Side-chain replacements in a nanobody designed against SsuB

The target is the aliphatic sulfonates import ATP-binding protein SsuB.

Target sequence: MKHDTSASPPSSSPDTGRGLLAVRGVSKDYTSVHGETVHALDDVNLTVDEGEIIAIIGPSGCGKSTLLRMIAGLDDDYDGEIAWERPPRPGRDIGFVFQEPALLPWRTVEGNVRLGIEVQKERLDRADERVATLLELVGLSGFAKSFPKELSGGMRQRVAIVRALAYDPRILLMDEPFGALDAITRDRLHDDILRIWEETRKTIVFVTHSVEEAAYLADRVVVMSPRPGRLQAVHQVPLDRDRSPATRELPEFARFVGMLRGELR

Starting nanobody, numbered sequentially rather than by an antibody scheme: QVQLQESGGGLVQAGGSLRLSCAASGTSRILTRAGWYRQAPGKEREFVATINLFDRTNYADSVKGRFTISRDNAKNTVYLQMNSLKPEDTAVYYCAVKVLNPTRDYYWGQGTQVTVSS

In silico complex, binder last:
């Protein structure tokens, strides 16, 4: 039986295009052990809208991860301003996923996801239901009682992602979330991220070294210069938002990836 | 395969209240997003309220403060509590839902008439 798709709901993305935060004139210096000033970031300006996916790419050492940590509130030692449309509650409004998933080895999969809720002041009468739903979202319902050592690297990363989502943050920040994964596992996780985004419409900002990942996942790609990191360019990805494995075969995808590679040289 | 049945509509005097229900059948999957939409005679279908996976709600400005969307996942049922009804709220009210995995499509109900007399 066919689904009734003839009358799609009016756009449920009234929040698309609404500003979530702005990075304004952000610069970061630190002092080396020898007393030298090192300029990590220089006059970075970037806006982030609700519901969009932004990829940050750039050369090694350009400050991508530093910028992400500043947005997360994990590093508050910088000049300039990171202004939110509404001030975030620390540890409540921001989900952060590190390259290493850092799961608690003595907790089950569901116990790790539940930890995201447990550390909040929020009483959640339906916490068990939310954990189960998040695990089903990433295809891990059958592993709820398993421990992290029983999971592949890709499965552990999925657990870390849904742990960060468990308390319903306003934004999900990911620092090279695909970096240690083989190509097939990486592709599966890309599709999981897109599924998560479709179901939750979370604002996502992630850092990656891969121009292909940026082009596949993001609405916009931010290209950073070598140190001191500046915004070199911001590109709208010229692909239908409705990404699938077939998207990687499109001439438009190859052209955009080629352009991004050219900018990084 | 997902079937939606709206109920709870009817005729009510201005200032009154109604509670709409939308029961989903034909799926064991969790409803990840649900909403209410309405269509008055001669007008386009318009957004009323939504509720997402995290129970975050969003409302049209014209109903904010008067209507409350909720759901009961055990019953696969979505509700719209409508208070302080006005003649302008007269419309056919439609439920739309999205289920977990992997379809991007919404399923629509048949609609239930709400008529608010002055």
């Amino acid at each position: 039986m066919k689904h009734d798709t003839s009358a799609s709901p009016p756009s449920s993305s009234p929040d698309t295009g609404r500003g979530l935060l702005a990075v304004r004139g952000v610069s970061k210096d630190y002092t080396s052990v020898h007393g030298e000033t090192v300029h990590a970031l220089d006059d970075v300006n970037l806006t982030v809208d609700e519901g969009e996916i932004i990829a940050i790419i750039g050369p090694s050492g350009c400050g991508k991860s530093t910028l992400l940590r500043m947005i997360a509130g994990l590093d508050d030692d910088y000049d300039g301003e990171i202004a939110w449309e509404r001030p975030p509650r620390p540890g409540r409004d921001i989900g952060f996923v590190f390259q290493e998933p850092a799961l608690l080895p003595w907790r089950t999969v569901e116990g790790n996801v539940r930890l995201g809720i447990e550390v909040q002041k929020e009483r959640l009468d339906r916490a068990d239901e939310r954990v189960a739903t998040l695990l089903e979202l990433v295809g891990l319902s059958g592993f709820a009682k398993s421990f992290p050592k029983e999971l592949s690297g890709g499965m552990r990363q999925r657990v870390a992602i849904v742990r960060a989502l468990a308390y319903d943050p306003r934004i999900l920040l990911m620092d090279e979330p695909f970096g240690a994964l083989d190509a097939i596992t990486r592709d599966r996780l890309h599709d999981d991220i897109l599924r998560i985004w479709e179901e939750t419409r979370k604002t996502i900002v992630f850092v990656t070294h891969s121009v292909e990942e940026a082009a596949y996942l993001a609405d916009r790609v931010v290209v950073m210069s070598p140190r001191p990191g500046r915004l070199q360019a911001v590109h709208q990805v010229p692909l239908d938002r409705d990404r699938s494995p077939a998207t990687r075969e499109l001439p438009e995808f190859a052209r955009f990836v080629g352009m991004l590679r050219g900018e990084l040289r | 395969q997902v079937q939606l049945q709206e109920s709870g509509g009817g005729l009510v005097q201005a200032g009154g209240s109604l509670r709409l229900s939308c029961a989903a059948s034909g799926t064991s999957r969790i409803l990840t997003r649900a909403g209410w939409y309405r269509q008055a005679p001669g007008k386009e279908r318009e957004f009323v309220a939504t509720i997402n996976l995290f129970d975050r709600t969003n409302y049209a400005d014209s109903v904010k403060g008067r209507f409350t969307i909720s759901r009961d996942n055990a019953k696969n049922t979505v509700y719209l509590q409508m208070n302080s009804l006005k003649p302008e709220d007269t419309a056919v009210y439609y439920c739309a839902v999205k289920v977990l995995n992997p379809t991007r499509d919404y399923y629509w109900g048949q609609g239930t008439q709400v008529t608010v007399s002055s």

None of these nanobodies has been made or assayed, so all structures and binding outcomes are computed predictions.

Q: In step 1, how do the binder replacements Phe54Thr, Asn101Thr, Thr103Val and Asp105Gln affect the bound state?

A: It is predicted to be destabilised, so the starting design remains the parent sequence. Phe54, in CDR2, lies against target Arg130, Leu134, Leu165, Asp168, Thr200 and Lys202, while the other three residues, in CDR3, make no steady contact. The variant cannot be placed reliably. Threonine is probably too small to stand in for the ring, though its effect is not isolated.

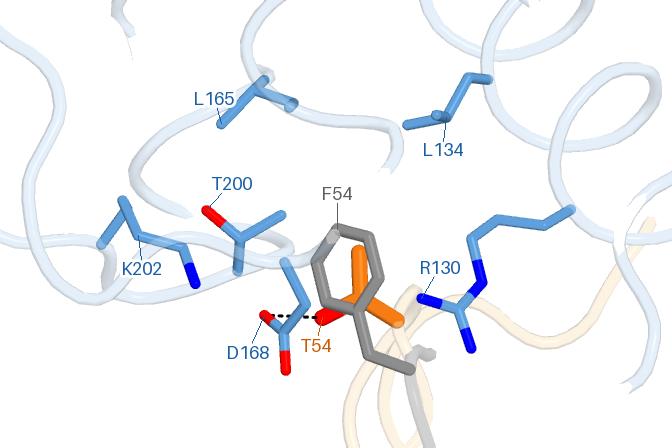
Phe54Thr is shown with the old side chain gray, the new one orange, and target residues including Arg130, Leu165 and Thr200 blue. In every panel, a dashed line is a polar contact in that particular model; the text goes by what most predictions agree on, which may be fewer bonds.

Q: Is the step 2 variant, Arg29Asp with Tyr106Trp, better, worse or the same as the parent sequence?

A: About the same in predicted binding, and it is not kept. Position 29 in CDR1 has no lasting contact with either charge. In CDR3, tryptophan rests on target Pro9 as tyrosine does, so the larger ring appears to add little.

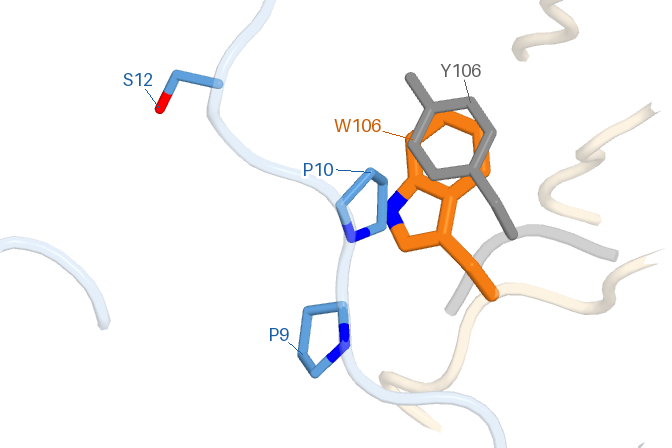
Tyr106Trp is shown beside target Pro9, Pro10 and Ser12.

Q: How would you rate step 3, which combines Arg29Tyr, Ile30Tyr, Arg33Gln and Phe54His?

A: Most likely harmful to predicted binding, so the parent sequence stays. In its CDR1, Ile30 touches target Thr133 and Arg33 hydrogen-bonds to the backbone of target Glu198. Both are replaced, and a more polar ring takes the place of Phe54. With no dependable pose for the variant, the loss cannot be traced to any one change.

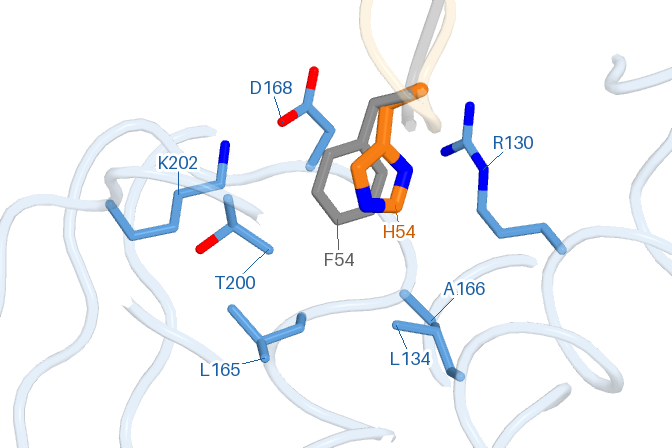
Phe54His is overlaid on the earlier pose, near target Arg130, Leu165, Asp168 and Thr200.

Q: What is the binding outcome of Leu100Val in step 4?

A: Predicted binding is essentially unchanged, and leucine stays. Either side chain at this CDR3 position meets target Glu136 and Leu137, although binder Phe54 loses touch with target Leu134 in the variant. The site seems to tolerate a shorter aliphatic residue.

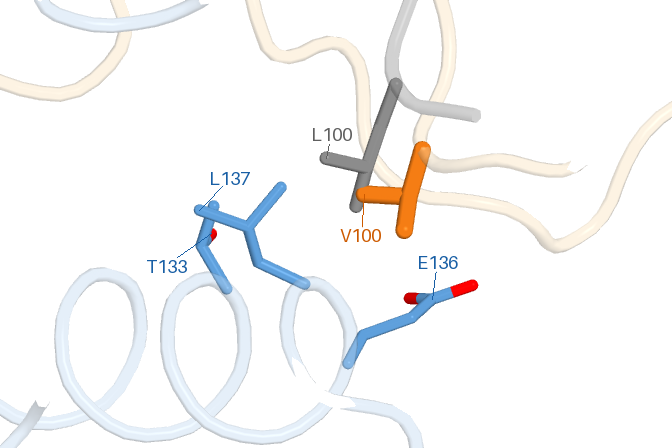
Leu100Val is shown with target Thr133, Glu136 and Leu137.

Q: What do Ile30Glu, Leu53Gln, Phe54His and Thr103Gln do to the bound state in step 5?

A: They are predicted to destabilise it and are dropped. In the parent sequence, Ile30 and the CDR2 residue Leu53 both lean on target Thr133, beside the patch that Phe54 covers. The variant finds no convincing placement, plausibly because three nonpolar contact residues become polar or charged together.

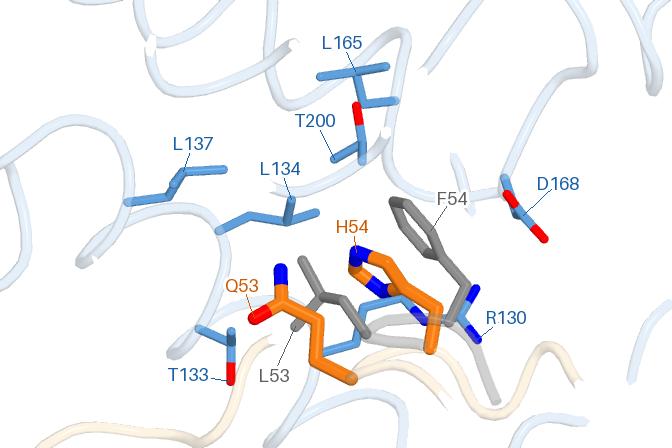
Phe54His and Leu53Gln are overlaid on the earlier pose, near target Arg130, Thr133, Leu165 and Thr200.

Q: Does Asp55Val, in step 6, make binding better, worse or the same?

A: Worse, by prediction, so aspartate stays. Asp55 in CDR2 forms a salt bridge with target Arg126. The variant's pose is uncertain, but valine cannot pair with that charge and probably offers too little surface to compensate.

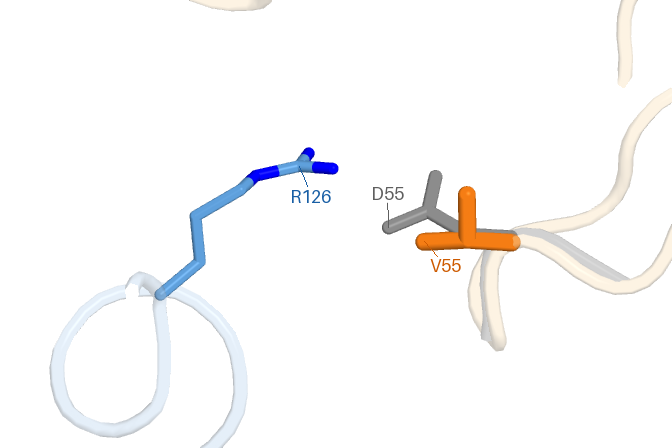
Asp55Val is overlaid on the earlier pose beside target Arg126.

Q: How do Tyr106Lys and Tyr107Gln rate as modifications in step 7?

A: Harmful, the prediction suggests, and neither is kept. These CDR3 tyrosines rest on target Pro9 and His3, respectively. Flexible polar side chains may cover those rings poorly, although there is no trustworthy pose to confirm this.

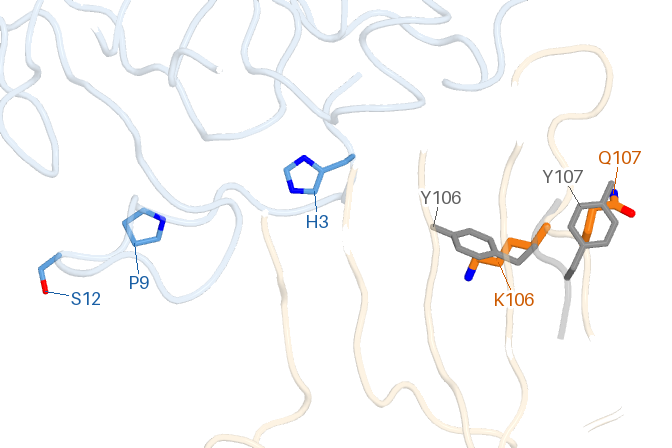
Tyr106Lys and Tyr107Gln are shown with target His3, Pro9 and Ser12.

Q: How would you characterise the binding outcome of Ile30Pro in step 8?

A: Predicted binding improves, and Pro30 enters the parent sequence. Proline keeps the contact with target Thr133. Elsewhere, binder Lys98 gains packing against target Glu198 and binder Leu100 against target Glu199, while binder Phe54 loses target Leu134. Proline restricts the backbone, so it may shape CDR1 in a way that helps the neighbouring CDR3 settle.

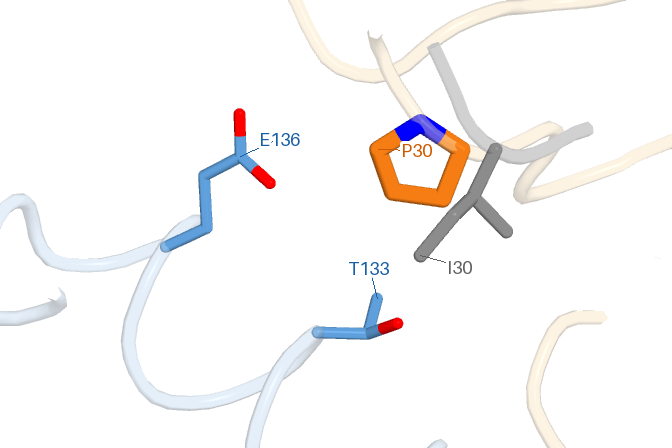
Ile30Pro is shown beside target Thr133 and Glu136.

Q: How does the bound state respond to Leu53Val and Ala96Val in step 9?

A: It is expected to be destabilised, so the parent sequence stands. Leu53 touches target Thr133, whereas Ala96, at the base of CDR3, has no regular target partner. No clear pose emerges. Valine may be too short at 53, or its extra bulk at 96 may disturb the nanobody itself.

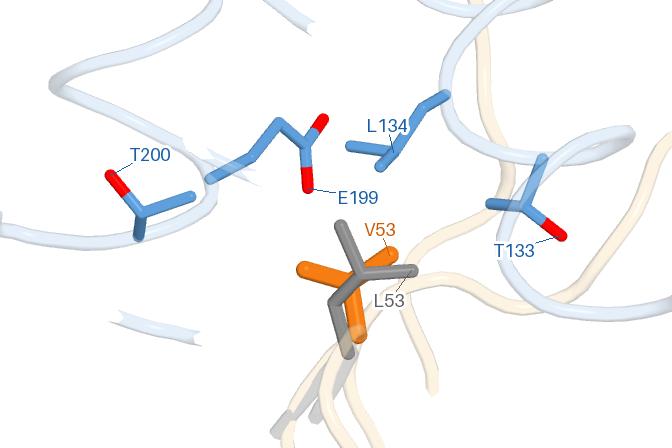
Leu53Val is shown with target Thr133, Leu134, Glu199 and Thr200.

Q: With Asp55Trp, Pro102Glu, Thr103Pro and Tyr106Leu, is the step 10 variant better, worse or the same?

A: Better in predicted binding, and all four replacements are carried forward. Trp55 trades the salt bridge for packing across target Arg126, Glu129 and Arg130, whose long side chains offer a surface for a broad ring. Glu102 and Pro103, at positions previously without steady contact, graze target Glu199 and Glu198, respectively. Leu106 still meets target Pro9.

The pose also shifts. Binder Asn101 now lies against target Leu137 and hydrogen-bonds through its backbone to target Glu199. Binder Arg71 moves away from the like charge of target Arg126, while binder Pro30 leaves target Thr133 and binder Asn73 loses a hydrogen bond to target Glu129. No single replacement can take the credit.

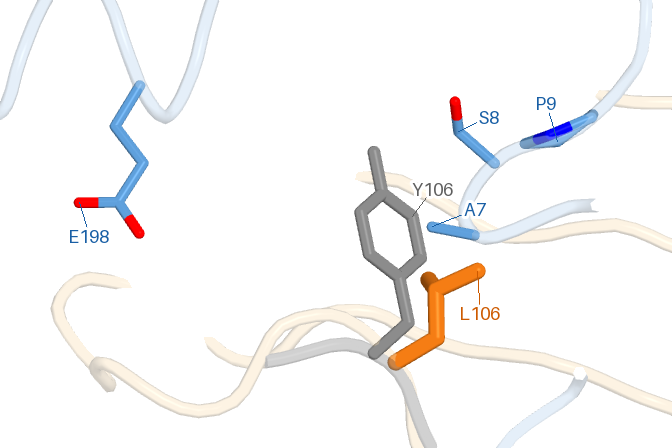
Tyr106Leu is shown with target Ala7, Ser8, Pro9 and Glu198.

Q: How would you rate Leu100Ser with Asn101Phe in step 11?

A: Very harmful, by prediction, and the pair is discarded. Leu100 contacts target Glu136, Leu137 and Glu199, while Asn101 hydrogen-bonds to the backbone of target Glu136 and touches target Leu137 and Arg195. The variant has no reliable pose. This part of CDR3 seems to need a nonpolar residue followed by a polar one, an order these replacements reverse.

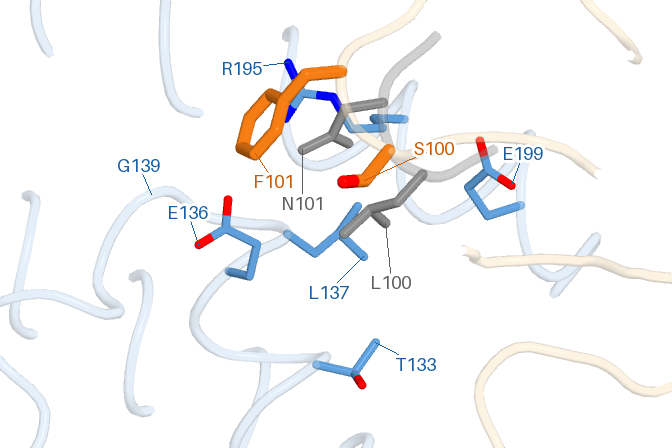
Leu100Ser and Asn101Phe are shown near target Glu136, Leu137, Arg195 and Glu199.

Q: What binding outcome follows Pro30Gly, Leu53Gly, Glu102Gly and Asp105Lys in step 12?

A: Predicted binding is severely impaired, and none is kept. Glycine removes the side chains with which Pro30 now meets target Glu136 and Leu53 meets target Thr133. Glu102 and Asp105 have little or no contact to lose. Lost packing and a more flexible backbone in all three loops could explain why the variant cannot be positioned with confidence.

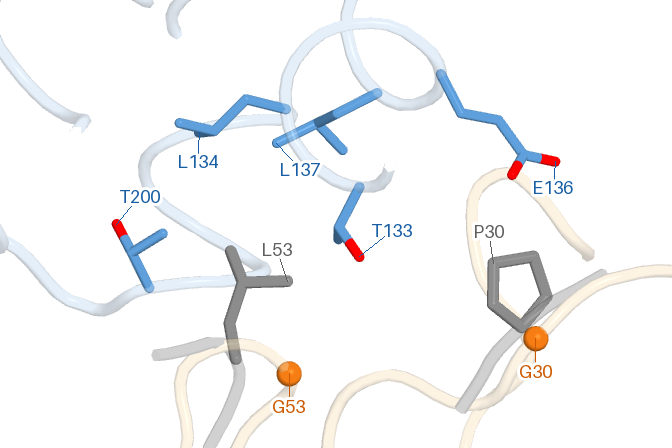
Leu53Gly and Pro30Gly are shown near target Thr133, Glu136 and Thr200.

Q: In step 13, what is the impact of Arg33Tyr, Phe54Tyr, Asn101Asp and Asp105Asn on the bound state?

A: The modelled bound state is destabilised, so the parent sequence is retained. In a shifted pose, Tyr33 reaches target Pro9 and the backbone of Pro10. Tyr54 hydrogen-bonds to the backbone of target Leu165 but gives up packing on Leu134, Leu165 and Thr200. Asp101 forms a salt bridge with target Arg195 yet sits near the like charge of target Glu199, which loses its salt bridge to binder Lys98. Asn105 stays clear of the target. The new contacts apparently fail to repay the losses.

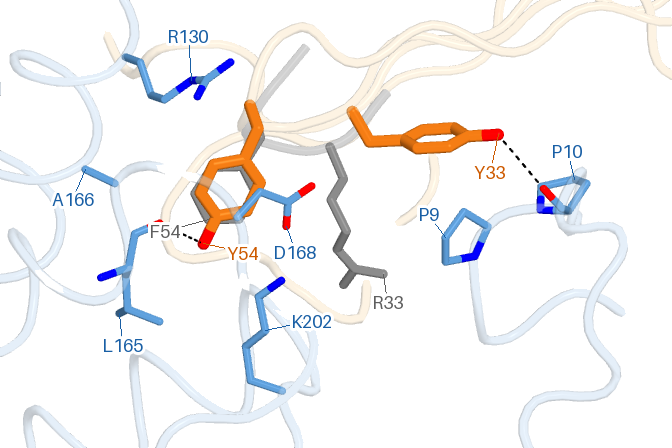
Phe54Tyr and Arg33Tyr are shown near target Pro9, Pro10, Arg130 and Leu165.

Q: Is Trp55Val, in step 14, better, worse or the same as the parent sequence?

A: Worse in predicted binding, so tryptophan stays. Valine touches target Arg126 but no longer reaches Glu129 or Arg130. Together with step 6, this suggests that valine falls short because it supplies neither aspartate's charge nor tryptophan's breadth.

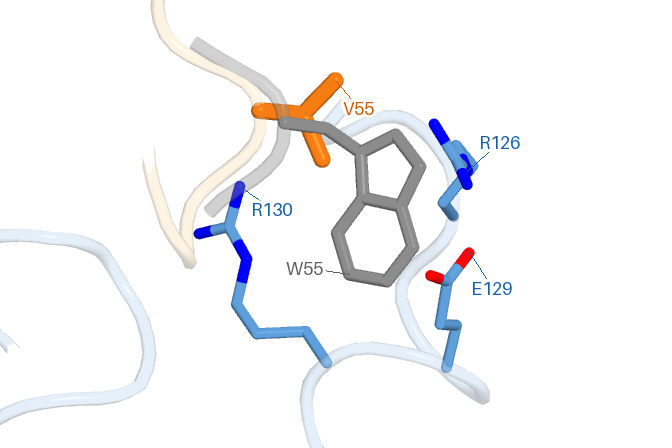
Trp55Val is shown with target Arg126, Glu129 and Arg130.

Q: How do Leu53Ile and Val99Pro rate in step 15?

A: Most likely beneficial to predicted binding, and both join the parent sequence. Ile53 keeps target Thr133 and adds target Thr200, although binder Thr32 loses its hydrogen bond to target Glu199. In CDR3, Pro99 only brushes that glutamate, as valine does. The gain could come from isoleucine's fit, a stiffer loop, or both.

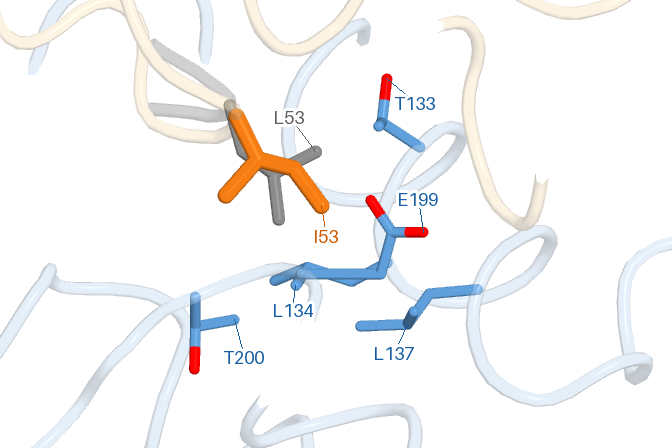
Leu53Ile is shown near target Thr133, Leu137 and Thr200.

Q: How would you characterise binding after Ile53Thr and Leu106Phe in step 16?

A: It is predicted to be greatly impaired, and both are dropped. Thr53 hydrogen-bonds to the backbone of target Glu199 but loses the packing on Thr133 and Thr200. Phe106 touches only target Pro9, where leucine now also reaches Pro10. Binder Thr32 regains its hydrogen bond to target Glu199, while binder Lys98 loses its salt bridge there. Hydrogen bonds seem a poor exchange for these contacts, though either replacement could be responsible.

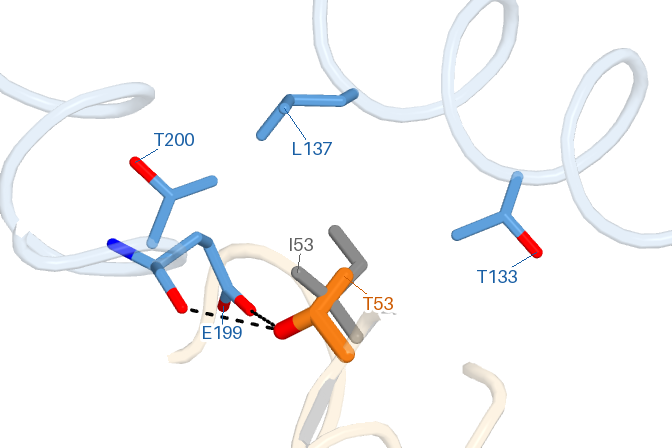
Ile53Thr is shown with target Thr133, Leu137, Glu199 and Thr200.

Q: What does Asn101Ser do to the bound state in step 17?

A: It is predicted to destabilise it, so asparagine stays. Asn101 lies against target Leu137 and Arg195 and hydrogen-bonds to both, using the backbone of the leucine. Serine scarcely reaches that arginine, and the pose shifts. Binder Arg29 and Thr32 gain contacts, while binder Arg33 and Leu106 lose some. Serine is probably too short to maintain asparagine's network.

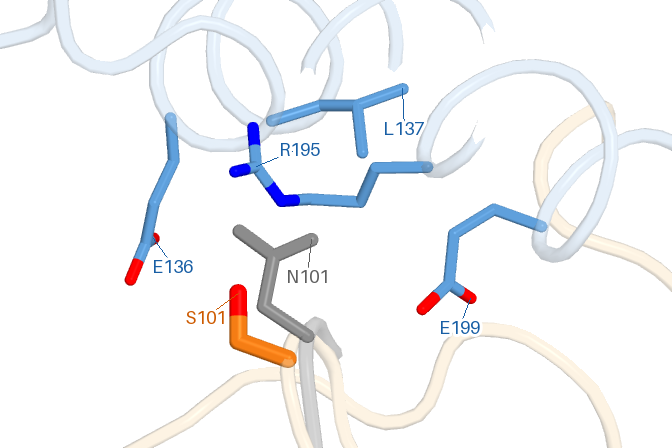
Asn101Ser is shown with target Glu136, Leu137, Arg195 and Glu199.

The best design overall carries Ile30Pro, Leu53Ile, Asp55Trp, Val99Pro, Pro102Glu, Thr103Pro and Tyr106Leu. It is predicted to bind far better than the start, with moderate confidence in the modelled interface.

Final sequence: QVQLQESGGGLVQAGGSLRLSCAASGTSRPLTRAGWYRQAPGKEREFVATINIFWRTNYADSVKGRFTISRDNAKNTVYLQMNSLKPEDTAVYYCAVKPLNEPRDLYWGQGTQVTVSS

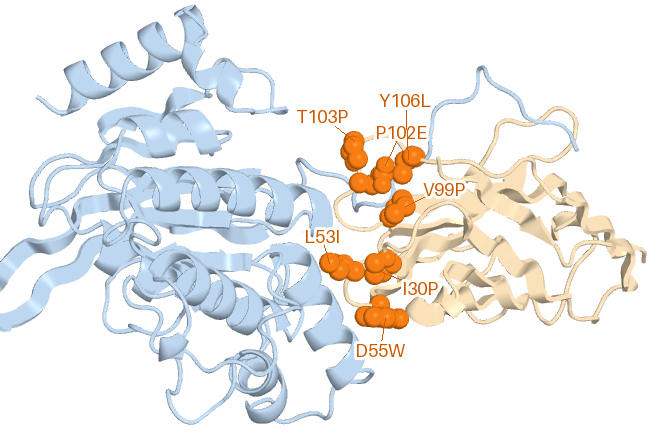
The whole final complex is shown with the target pale blue, the binder pale orange and side chains that differ from the start as orange spheres.

Against SsuB, the predictions favour a CDR2 with broad nonpolar surfaces: isoleucine at 53 against target Thr133 and Thr200, phenylalanine at 54 against target Leu165 and its surroundings, and tryptophan at 55 across target Arg126 and Glu129. They also favour proline at binder position 30, leucine or valine at 100, and asparagine at 101 for its hydrogen bonds. Binder Leu106 and the framework residues Tyr37 and Trp108 cover target Pro9 and Pro10. Positive charges at binder positions 33, 56 and 98 meet the target's acidic Asp168, Glu198 and Glu199.

The predictions disfavour valine at binder position 55 and serine at 101. They also argue against smaller or more polar residues at 53 and 54, and flexible polar ones at 106 and 107, although that evidence comes only from combined replacements.